Reshaping a nanobody against a thioredoxin domain

An arginine on a helix near the start of the target chain marks one side of this binding site. Around it lie an aspartate, a histidine and several greasy side chains, and the site continues across a strand to another helix. The target is a thioredoxin domain-containing protein from Hymenobacter, and the binder is a nanobody of 120 residues.

Target sequence: MKIIDTNDEGLRTLIHDYPRVLAKFTSSNCPICELLAPPFERFALDTTYQTTAFLRLDASENPVARKMMDTKVAPFFVSYCRGQLVECDTLRTEEEVLQMLRQLQGCTDTAAVPV

Starting binder: QVQLQESGGGLVQPGGSLRLSCAASGLTSGSNLMSWYRQAPGKERELVATTFFLSGSTQYADSVKGRFTISRDNAKNTVSLQMNSLKPEDTAVYYCNLKNFYDLDFVEYWGQGTQVTVSS

Co-folded model of the target and the binder:
Amino acid sequence: MKIIDTNDEGLRTLIHDYPRVLAKFTSSNCPICELLAPPFERFALDTTYQTTAFLRLDASENPVARKMMDTKVAPFFVSYCRGQLVECDTLRTEEEVLQMLRQLQGCTDTAAVPV
Amino acid sequence: QVQLQESGGGLVQPGGSLRLSCAASGLTSGSNLMSWYRQAPGKERELVATTFFLSGSTQYADSVKGRFTISRDNAKNTVSLQMNSLKPEDTAVYYCNLKNFYDLDFVEYWGQGTQVTVSS
């Protein structure tokens, strides 16, 4: 699935349109955002994740996204299962993104995420 | 109407331990996470630890990894911070924080804080 460039309003809708959502919040002057752009695109096109929507937002133009980041810096990743927040964090490596994505894949229609 | 009440702060010697608790009341349904923040005099408030209600995942600041453990009481919306091997640098007011993400109607709540002092 192609990455969807969106904003606060779009994110609010898209987290309900797909069973799983992984959103990446970016900023200007963010070398790690650039380093993670190719693996993020590769994961989005990987058929393993075909039911997961991959979103990208510019945090500098999206006040809600900025609030979600709190004191953390870009690139900031947020995962949703059936419209509910699973996890969010600044991630610095491809392996860290893959770990968050694997956790998100545990979200199924028949299984609750452990509390 | 959401209220957060911290407890468990105090004075402790270096190398000692404390357990902080945060009781949440008035919660509504939605995506929740709870965090501990701390603020030392003259410094910015910093994130210490986070727990996510849905996944149970935990996150820690590098300065506290291996020494602090955040945990959630399954019976109630109570979150604890076990602080071991305390150092003078851990001296701060510790705040409980709740974030609720319901359809991205982001809402944030803060407790009043509890003082932790690590001094010989």
């Amino acid at each position: 699935m192609k990455i969807i460039d969106t904003n606060d309003e779009g994110l609010r809708t898209l987290i309900h349109d797909y069973p799983r959502v992984l959103a990446k919040f970016t900023s200007s002057n963010c070398p790690i955002c650039e380093l993670l752009a190719p693996p993020f695109e590769r994961f989005a096109l990987d058929t393993t994740y075909q039911t997961t929507a991959f979103l990208r937002l510019d945090a500098s133009e999206n006040p809600v996204a900025r609030k979600m980041m709190d004191t953390k810096v870009a690139p900031f990743f947020v995962s949703y299962c059936r419209g509910q927040l699973v996890e969010c964090d600044t991630l610095r490596t491809e392996e860290e993104v893959l770990q968050m994505l694997r956790q998100l894949q545990g979200c199924t229609d028949t299984a609750a995420v452990p509390v | 109407q959401v209220q957060l009440q911290e407890s468990g702060g105090g004075l402790v010697q270096p190398g000692g331990s404390l357990r902080l608790s945060c009781a949440a009341s008035g919660l509504t349904s939605g995506s929740n996470l709870m965090s501990w923040y701390r603020q030392a005099p003259g410094k910015e408030r910093e994130l210490v630890a986070t727990t996510f209600f849905l996944s149970g995942s935990t996150q820690y600041a590098d300065s506290v990894k291996g020494r602090f453990t955040i945990s959630r009481d399954n019976a109630k919306n109570t979150v604890s911070l076990q602080m071991n091997s305390l150092k003078p640098e851990d001296t701060a007011v510790y705040y409980c924080n709740l974030k609720n993400f319901y359809d991205l109607d982001f809402v944030e709540y803060w407790g009043q804080g509890t003082q932790v002092t690590v001094s010989s």

All structures and binding outcomes here are computed, not measured. Numbering is sequential along each chain, not by an antibody scheme. Each step is compared with the baseline, the best design so far. Replaced residues always belong to the binder, and the residues they touch belong to the target.

Would changing phenylalanine 52 to serine, in CDR2, make the binder worse or better? The ring rests on the target's Leu85, Glu87 and Cys88. Far worse, by prediction. No reliable pose emerges, so there are no new contacts to read. Serine is probably too small and polar to cover this stretch of strand.

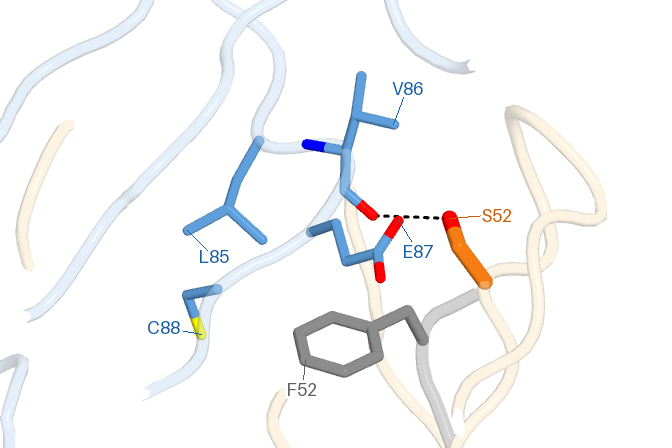
Phenylalanine 52 to serine near target Leu85, Val86, Glu87 and Cys88, with the old side chain gray, the new one orange and target residues blue. Each close-up shows one of several predicted models, with close polar atoms joined by dashes; the text follows the consensus of the predictions, so the two can differ.

Is glutamate 108 to aspartate enhancing, neutral or detrimental? This CDR3 acid sits near the like charge of the target's Asp70. The predicted effect is neutral, and the baseline stands. Aspartate is shorter but still negative and still close to Asp70, so any repulsion likely remains.

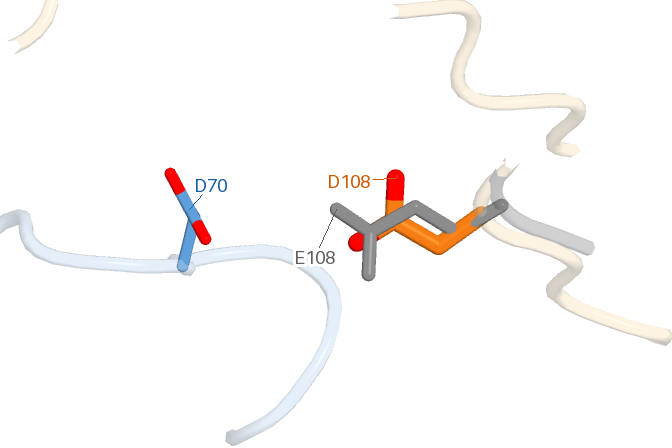
Glutamate 108 to aspartate beside target Asp70.

Should we worry about combining leucine 54 to valine, serine 55 to tryptophan and leucine 104 to histidine? Leu54 touches Gln84, Val86 and Val113. Ser55 hydrogen-bonds to the Val86 backbone and meets Gln103, while Leu104 lies against Leu11, Arg12, Met68 and Tyr80. No, predicted binding improves, and all three enter the baseline. Val54 touches Leu85, Val86 and Val113. Trp55 spreads over the target's Cys81, Val86, Gln103, Leu104, Gly106 and Cys107. His104 hydrogen-bonds to Asp8 and nestles against Leu11, Arg12 and Val64. Both the broad ring and the new polar bond could help, but this step cannot divide the credit.

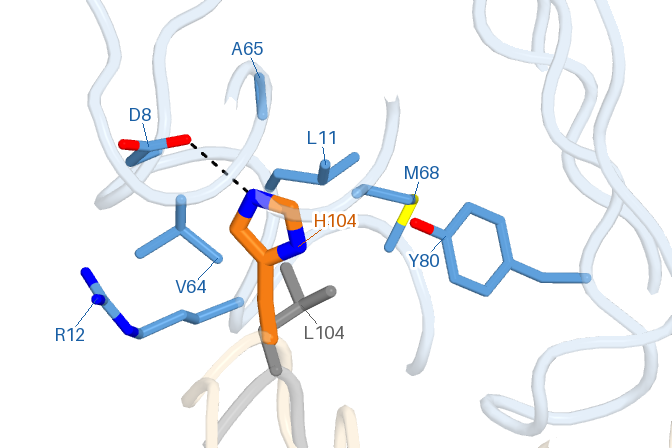
Leucine 104 to histidine among target Asp8, Leu11, Arg12, Val64, Met68 and Tyr80.

Do phenylalanine 52 to glutamine, valine 54 to phenylalanine and phenylalanine 106 to leucine help or hurt? Phe52 covers Leu85 through Cys88, Val54 touches Leu85, Val86 and Val113, and Phe106 leans on Lys67. They hurt predicted binding badly. Gln52 finds no lasting partner, whereas Phe54 reaches Gln84, Val86 and Pro114 and Leu106 stays on Lys67. Losing the ring at 52 is the likeliest cause, given the serine result.

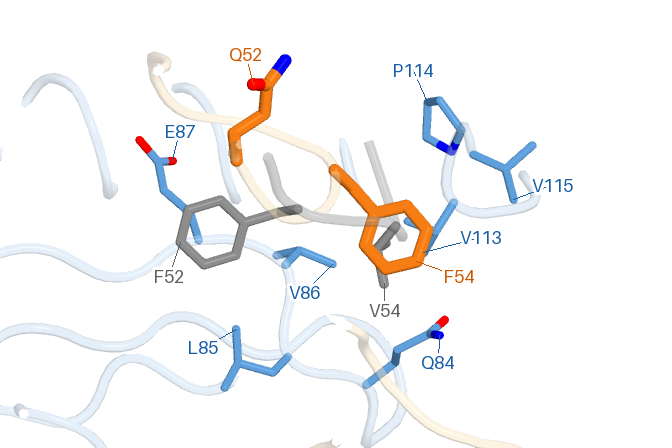
Valine 54 to phenylalanine and phenylalanine 52 to glutamine near target Gln84 through Glu87 and Val113 through Val115.

Would phenylalanine 52 to tyrosine, which adds a hydroxyl to the ring lying on Leu85 through Cys88, be worse or better? Far worse, the prediction says. Tyr52 hydrogen-bonds to the Met68 backbone and touches Lys72 and Cys88, leaving most of the strand. The binder's Trp55 also loses Cys81 and Cys107. The hydroxyl's need for a polar partner may pull CDR2 out of position.

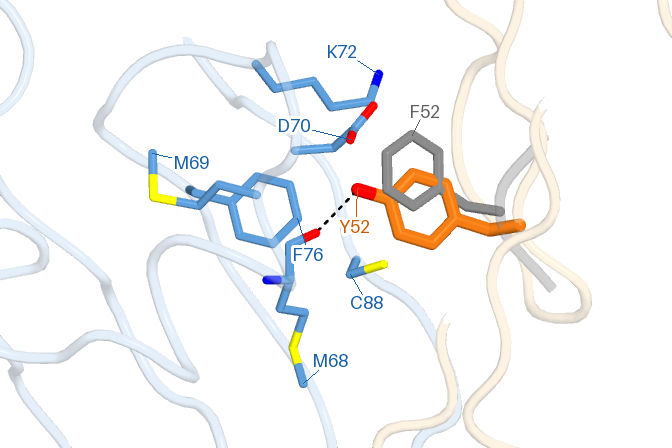
Phenylalanine 52 to tyrosine near target Met68, Lys72 and Cys88, with the old binder overlaid on the new pose.

How should we class phenylalanine 101 to valine, aspartate 105 to serine and phenylalanine 106 to tyrosine together? The old residues touch Met68, form a salt bridge with Arg12 and lean on Lys67, respectively. They come out neutral in the prediction and are not kept. Val101 meets Met68 and Leu85, Tyr106 meets Lys67 and Met68, and Ser105 only grazes Arg12. Either the salt bridge is worth little or the other replacements offset its loss.

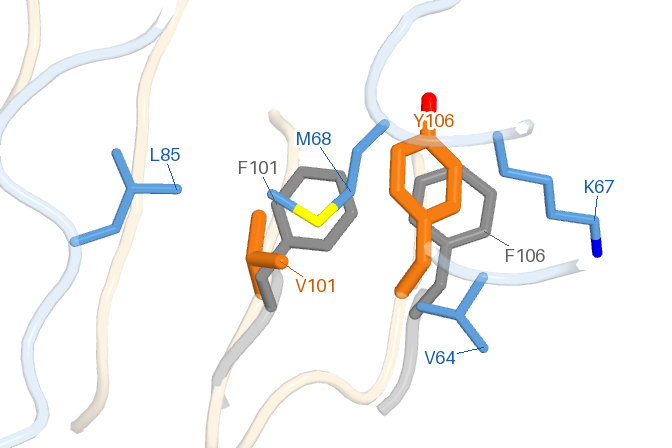
Phenylalanine 101 to valine and phenylalanine 106 to tyrosine near target Val64, Lys67, Met68 and Leu85.

Is aspartate 105 to arginine cause for worry, given the aspartate's salt bridge with the target's Arg12? No, it is predicted to enhance binding, and it joins the baseline. Arg105 lies against Arg12 despite their like charges. Elsewhere, the binder's His104 backbone bonds to Arg12, and its Arg72 bonds to the backbone of the target's Val115. Arginines can stack their flat ends, which might offset repulsion, but the contacts do not fully explain the gain.

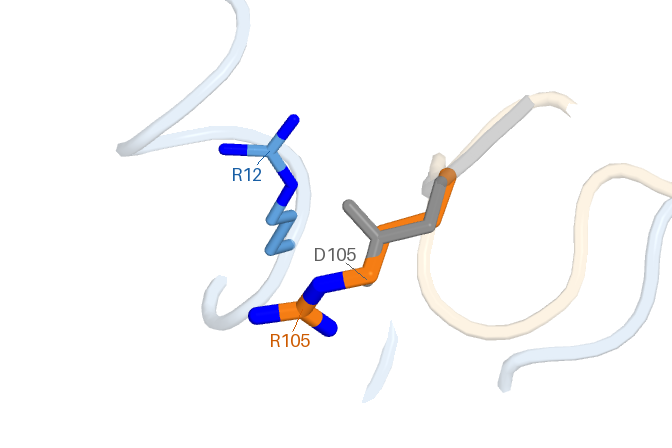
Aspartate 105 to arginine beside target Arg12.

Do histidine 104 to valine and arginine 105 to tyrosine help or hurt? His104 bonds to Asp8 and touches Leu11, Arg12 and Val64, while Arg105 rests on Arg12. They hurt, with a large predicted loss. Val104 touches Leu11, Arg12, Val64 and Met68 but cannot bond to Asp8, and Tyr105 turns to Val64. Greasy contact seems a poor substitute here, though either replacement could be responsible.

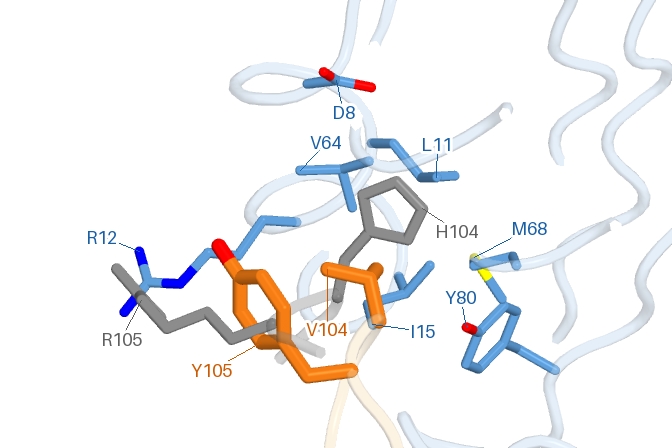
Histidine 104 to valine and arginine 105 to tyrosine near target Asp8, Leu11, Arg12, Val64 and Met68.

Would arginine 105 to glutamine with phenylalanine 106 to asparagine be worse or better? The old side chains rest on Arg12 and Lys67, respectively. Predicted binding is worse. Gln105 hardly reaches Arg12, while Asn106 bonds to it and touches Val64. The binder's His104 loses its bond to Asp8, and its Asp103 the bond to His16, so the pair may unsettle the surrounding loop.

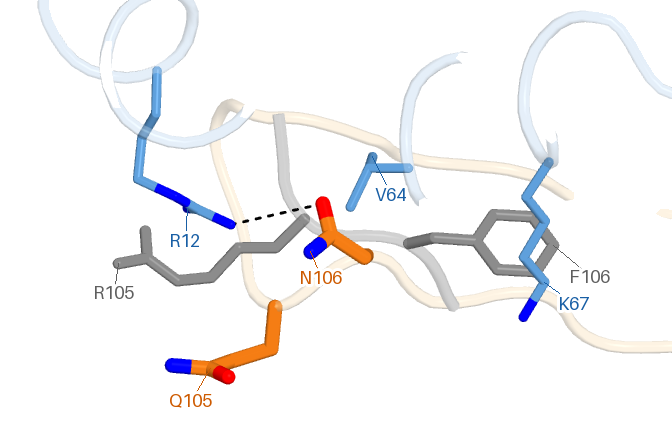
Phenylalanine 106 to asparagine and arginine 105 to glutamine near target Arg12, Val64 and Lys67.

Are leucine 33 to serine and histidine 104 to leucine enhancing, neutral or detrimental? Leu33, in CDR1, just brushes Leu85, and His104 holds Asp8 and Arg12. They are strongly detrimental in the prediction. Ser33 has no consistent contact, and the new Leu104 touches Leu11, Arg12 and Met68 without the Asp8 bond. That bond is a suspect, but Leu33 might also support the binder's own loops.

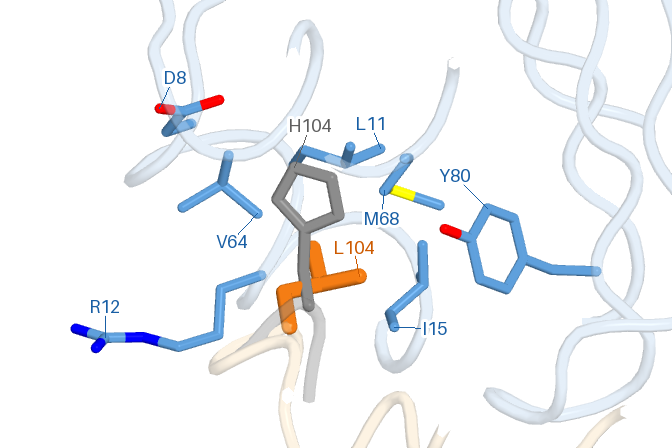
Histidine 104 to leucine near target Asp8, Leu11, Arg12, Met68 and Tyr80.

Should we worry about histidine 104 to glycine, which removes the side chain set among Asp8, Leu11, Arg12 and Val64? Yes, binding is predicted to worsen sharply. Gly104 only skims Arg12 and Val64. The binder's Phe101 loses Val64 and Lys67, and its Asp103 loses the His16 bond. This lone replacement shows that the histidine matters, perhaps by steadying CDR3 as well as through its own contacts.

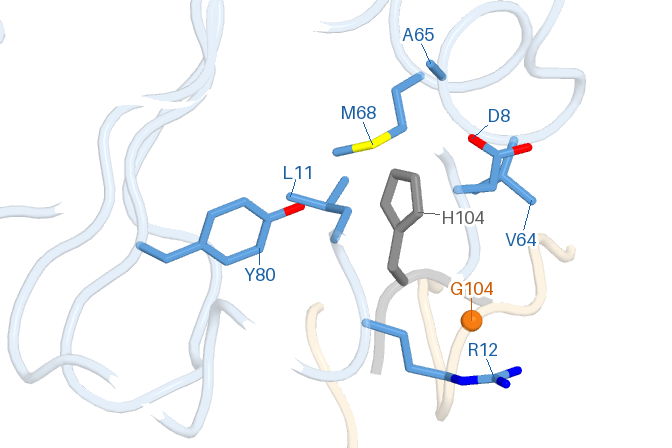
Histidine 104 to glycine among target Asp8, Leu11, Arg12 and Val64.

Do phenylalanine 53 to methionine, histidine 104 to arginine and phenylalanine 106 to aspartate help or hurt? Phe53 grazes Val115, His104 bonds to Asp8, and Phe106 leans on Lys67. They hurt predicted binding. Met53 finds no stable partner, and Arg104 scarcely meets Arg12 and does not pair with Asp8. Asp106 forms a salt bridge with Arg12 and touches Val64, which apparently cannot repay the losses.

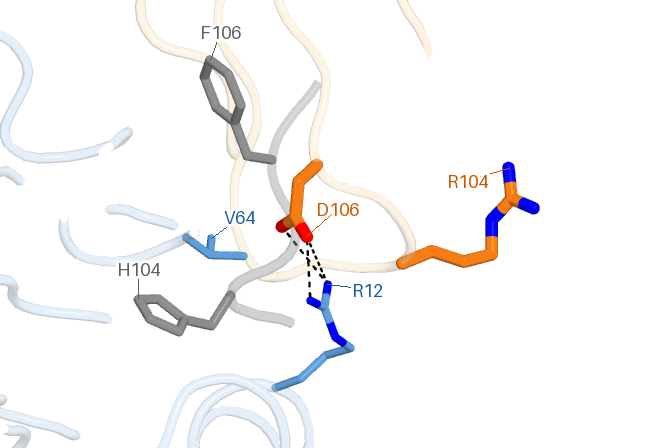
Histidine 104 to arginine and phenylalanine 106 to aspartate near target Arg12 and Val64, with the old binder overlaid on the new pose.

Would histidine 104 to threonine, a smaller polar residue in place of the one bonded to Asp8, be worse or better? The computed result is far worse. Thr104 touches only Arg12, and the binder's Asp103 again loses its bond to His16. Polarity alone seems insufficient, and threonine probably lacks the reach to span Asp8, Leu11 and Val64.

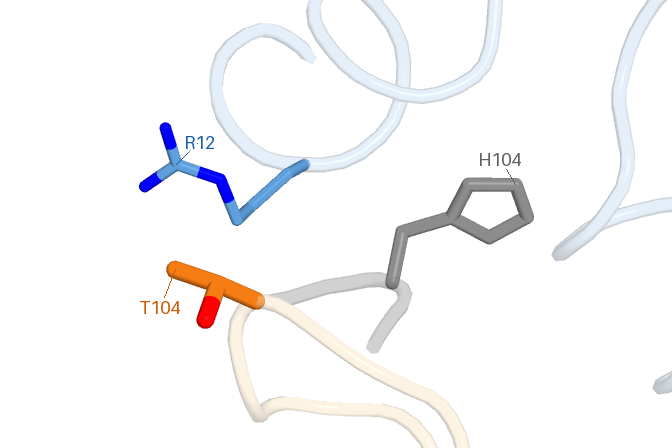
Histidine 104 to threonine beside target Arg12, with the old binder overlaid on the new pose.

Where do glycine 30 to asparagine, phenylalanine 52 to tyrosine and arginine 105 to phenylalanine fall, from enhancing to detrimental? Gly30 brushes Gln84, Phe52 covers Leu85 through Cys88, and Arg105 rests on Arg12. They are predicted to be very detrimental. Asn30 holds no contact, and Phe105 stays on Arg12. Tyr52 again moves toward Lys72, now bonding to the Met69 backbone. Its earlier effect alone could account for this loss.

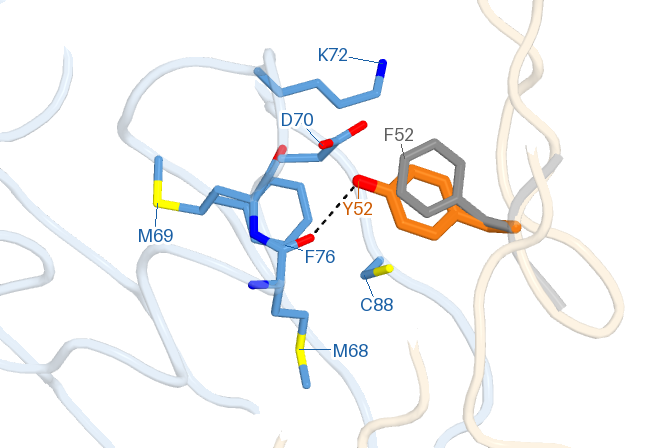
Phenylalanine 52 to tyrosine near target Met69, Lys72 and Cys88, with the old binder overlaid on the new pose.

Might phenylalanine 101 to tyrosine with histidine 104 to leucine wreck binding? In this baseline Phe101 touches Val64, Lys67, Met68 and Leu85, and His104 holds Asp8 and Arg12. Yes, a large drop is predicted. Tyr101 keeps only Met68 and Leu85, the new Leu104 keeps only Arg12, and the binder's Arg105 leaves Arg12. CDR3 appears to loosen from the helices, though the blame cannot be separated.

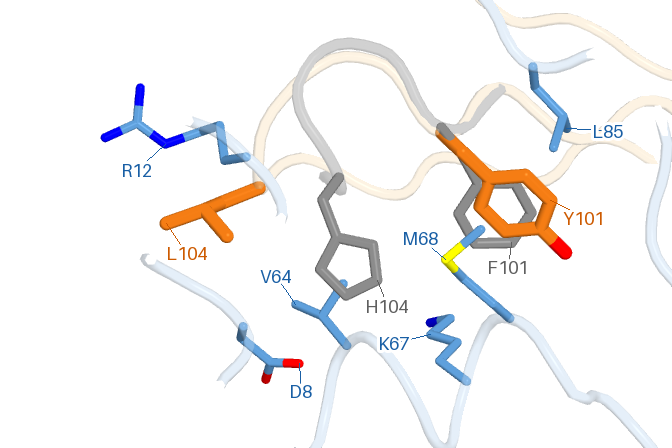
Histidine 104 to leucine and phenylalanine 101 to tyrosine near target Asp8, Arg12, Val64, Lys67, Met68 and Leu85, with the old binder overlaid on the new pose.

Do serine 31 to valine and serine 57 to asparagine help or hurt? Ser31 hydrogen-bonds to the Leu85 backbone, and Ser57 lightly touches Val86 and Glu87. They help predicted binding, and both enter the baseline. Val31 has no regular contact, but the binder's Asn32 now meets Leu85. Asn57 lies against Glu87 and bonds to it, plausibly because its amide reaches farther than a serine hydroxyl. Neither replacement is tested alone. The bond from the binder's Arg72 to Val115 disappears, so it seems dispensable.

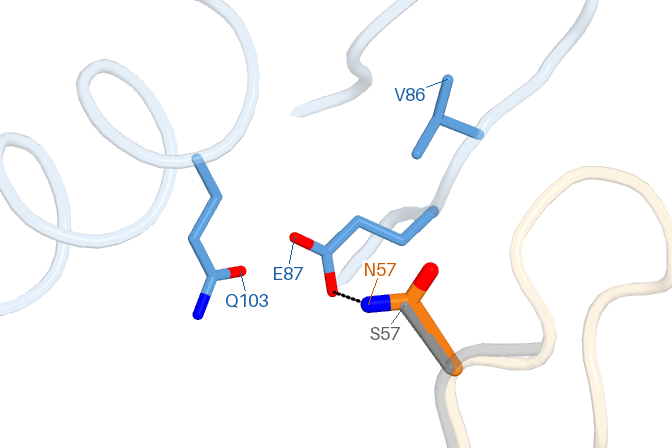
Serine 57 to asparagine near target Val86, Glu87 and Gln103.

Would valine 54 to leucine with histidine 104 to leucine, both starting residues, be worse or better? Val54 now touches only Gln84, while His104 still bonds to Asp8. Worse, according to the prediction. Leu54 covers Gln84, Leu85 and Val86, and the restored Leu104 meets Leu11, Arg12 and Val64. The Asp8 bond goes, however, and the binder's Arg105 leaves Arg12, which probably outweighs the added strand contact.

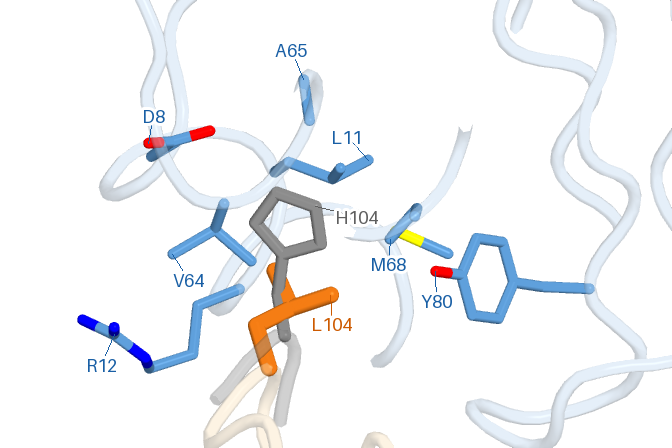
Histidine 104 to leucine among target Asp8, Leu11, Arg12, Val64 and Met68.

Are lysine 99 to phenylalanine, histidine 104 to leucine and phenylalanine 106 to leucine enhancing, neutral or detrimental? Lys99 skirts Lys67 and Asp70, His104 bonds to Asp8, and Phe106 leans on Lys67. The predicted effect is severely detrimental. Phe99 meets Met68, and Leu106 meets Lys67 and Met68. The new Leu104 touches Asp8 and Arg12, but its side chain cannot hydrogen-bond. Crowding more hydrophobic groups around Met68 does not appear to make up for the histidine.

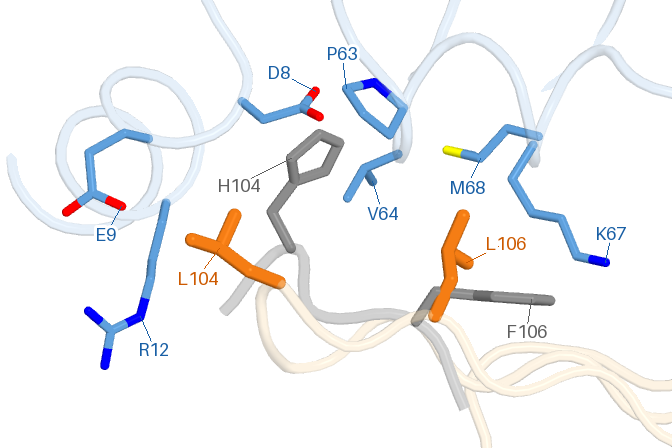
Histidine 104 to leucine and phenylalanine 106 to leucine near target Asp8, Arg12, Val64, Lys67 and Met68.

The best design overall carries Val31, Val54, Trp55, Asn57, His104 and Arg105. It is predicted to bind far better than the start, with a confidently modelled interface.

Final binder: QVQLQESGGGLVQPGGSLRLSCAASGLTSGVNLMSWYRQAPGKERELVATTFFVWGNTQYADSVKGRFTISRDNAKNTVSLQMNSLKPEDTAVYYCNLKNFYDHRFVEYWGQGTQVTVSS

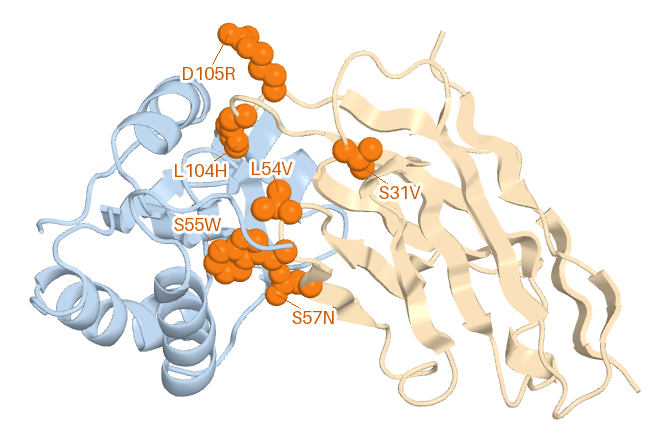
The final complex, with the target pale blue, the binder pale orange and side chains that differ from the start as orange spheres.

The predictions favor two anchors in the binder. Position 52 wants phenylalanine, a plain hydrophobic ring over the target's Leu85 through Cys88. Position 104 wants histidine, which both bonds to the target's Asp8 and fits against Leu11, Arg12 and Val64. At binder position 105, arginine is favored over aspartate despite the target's neighboring Arg12.

With less certainty, since they arrive alongside other replacements, the predictions favor a broad tryptophan at binder position 55, between the target's Val86 and the helix bearing Gln103, and an asparagine at 57 facing the target's Glu87. The binder's Phe101 and Phe106 cover the target's helix around Lys67, though valine and tyrosine there are tolerated in one combination. Its Tyr37, Gln59 and Asp103 supply hydrogen bonds throughout to the target's Asp70, Lys72 and His16 in most designs, but are never varied.

The replacements to avoid are small or polar ones at binder position 52, even tyrosine, and glycine or threonine at 104, where designs with valine, leucine or arginine also fare worse. A salt bridge to the target's Arg12 is no guarantee of better predicted binding.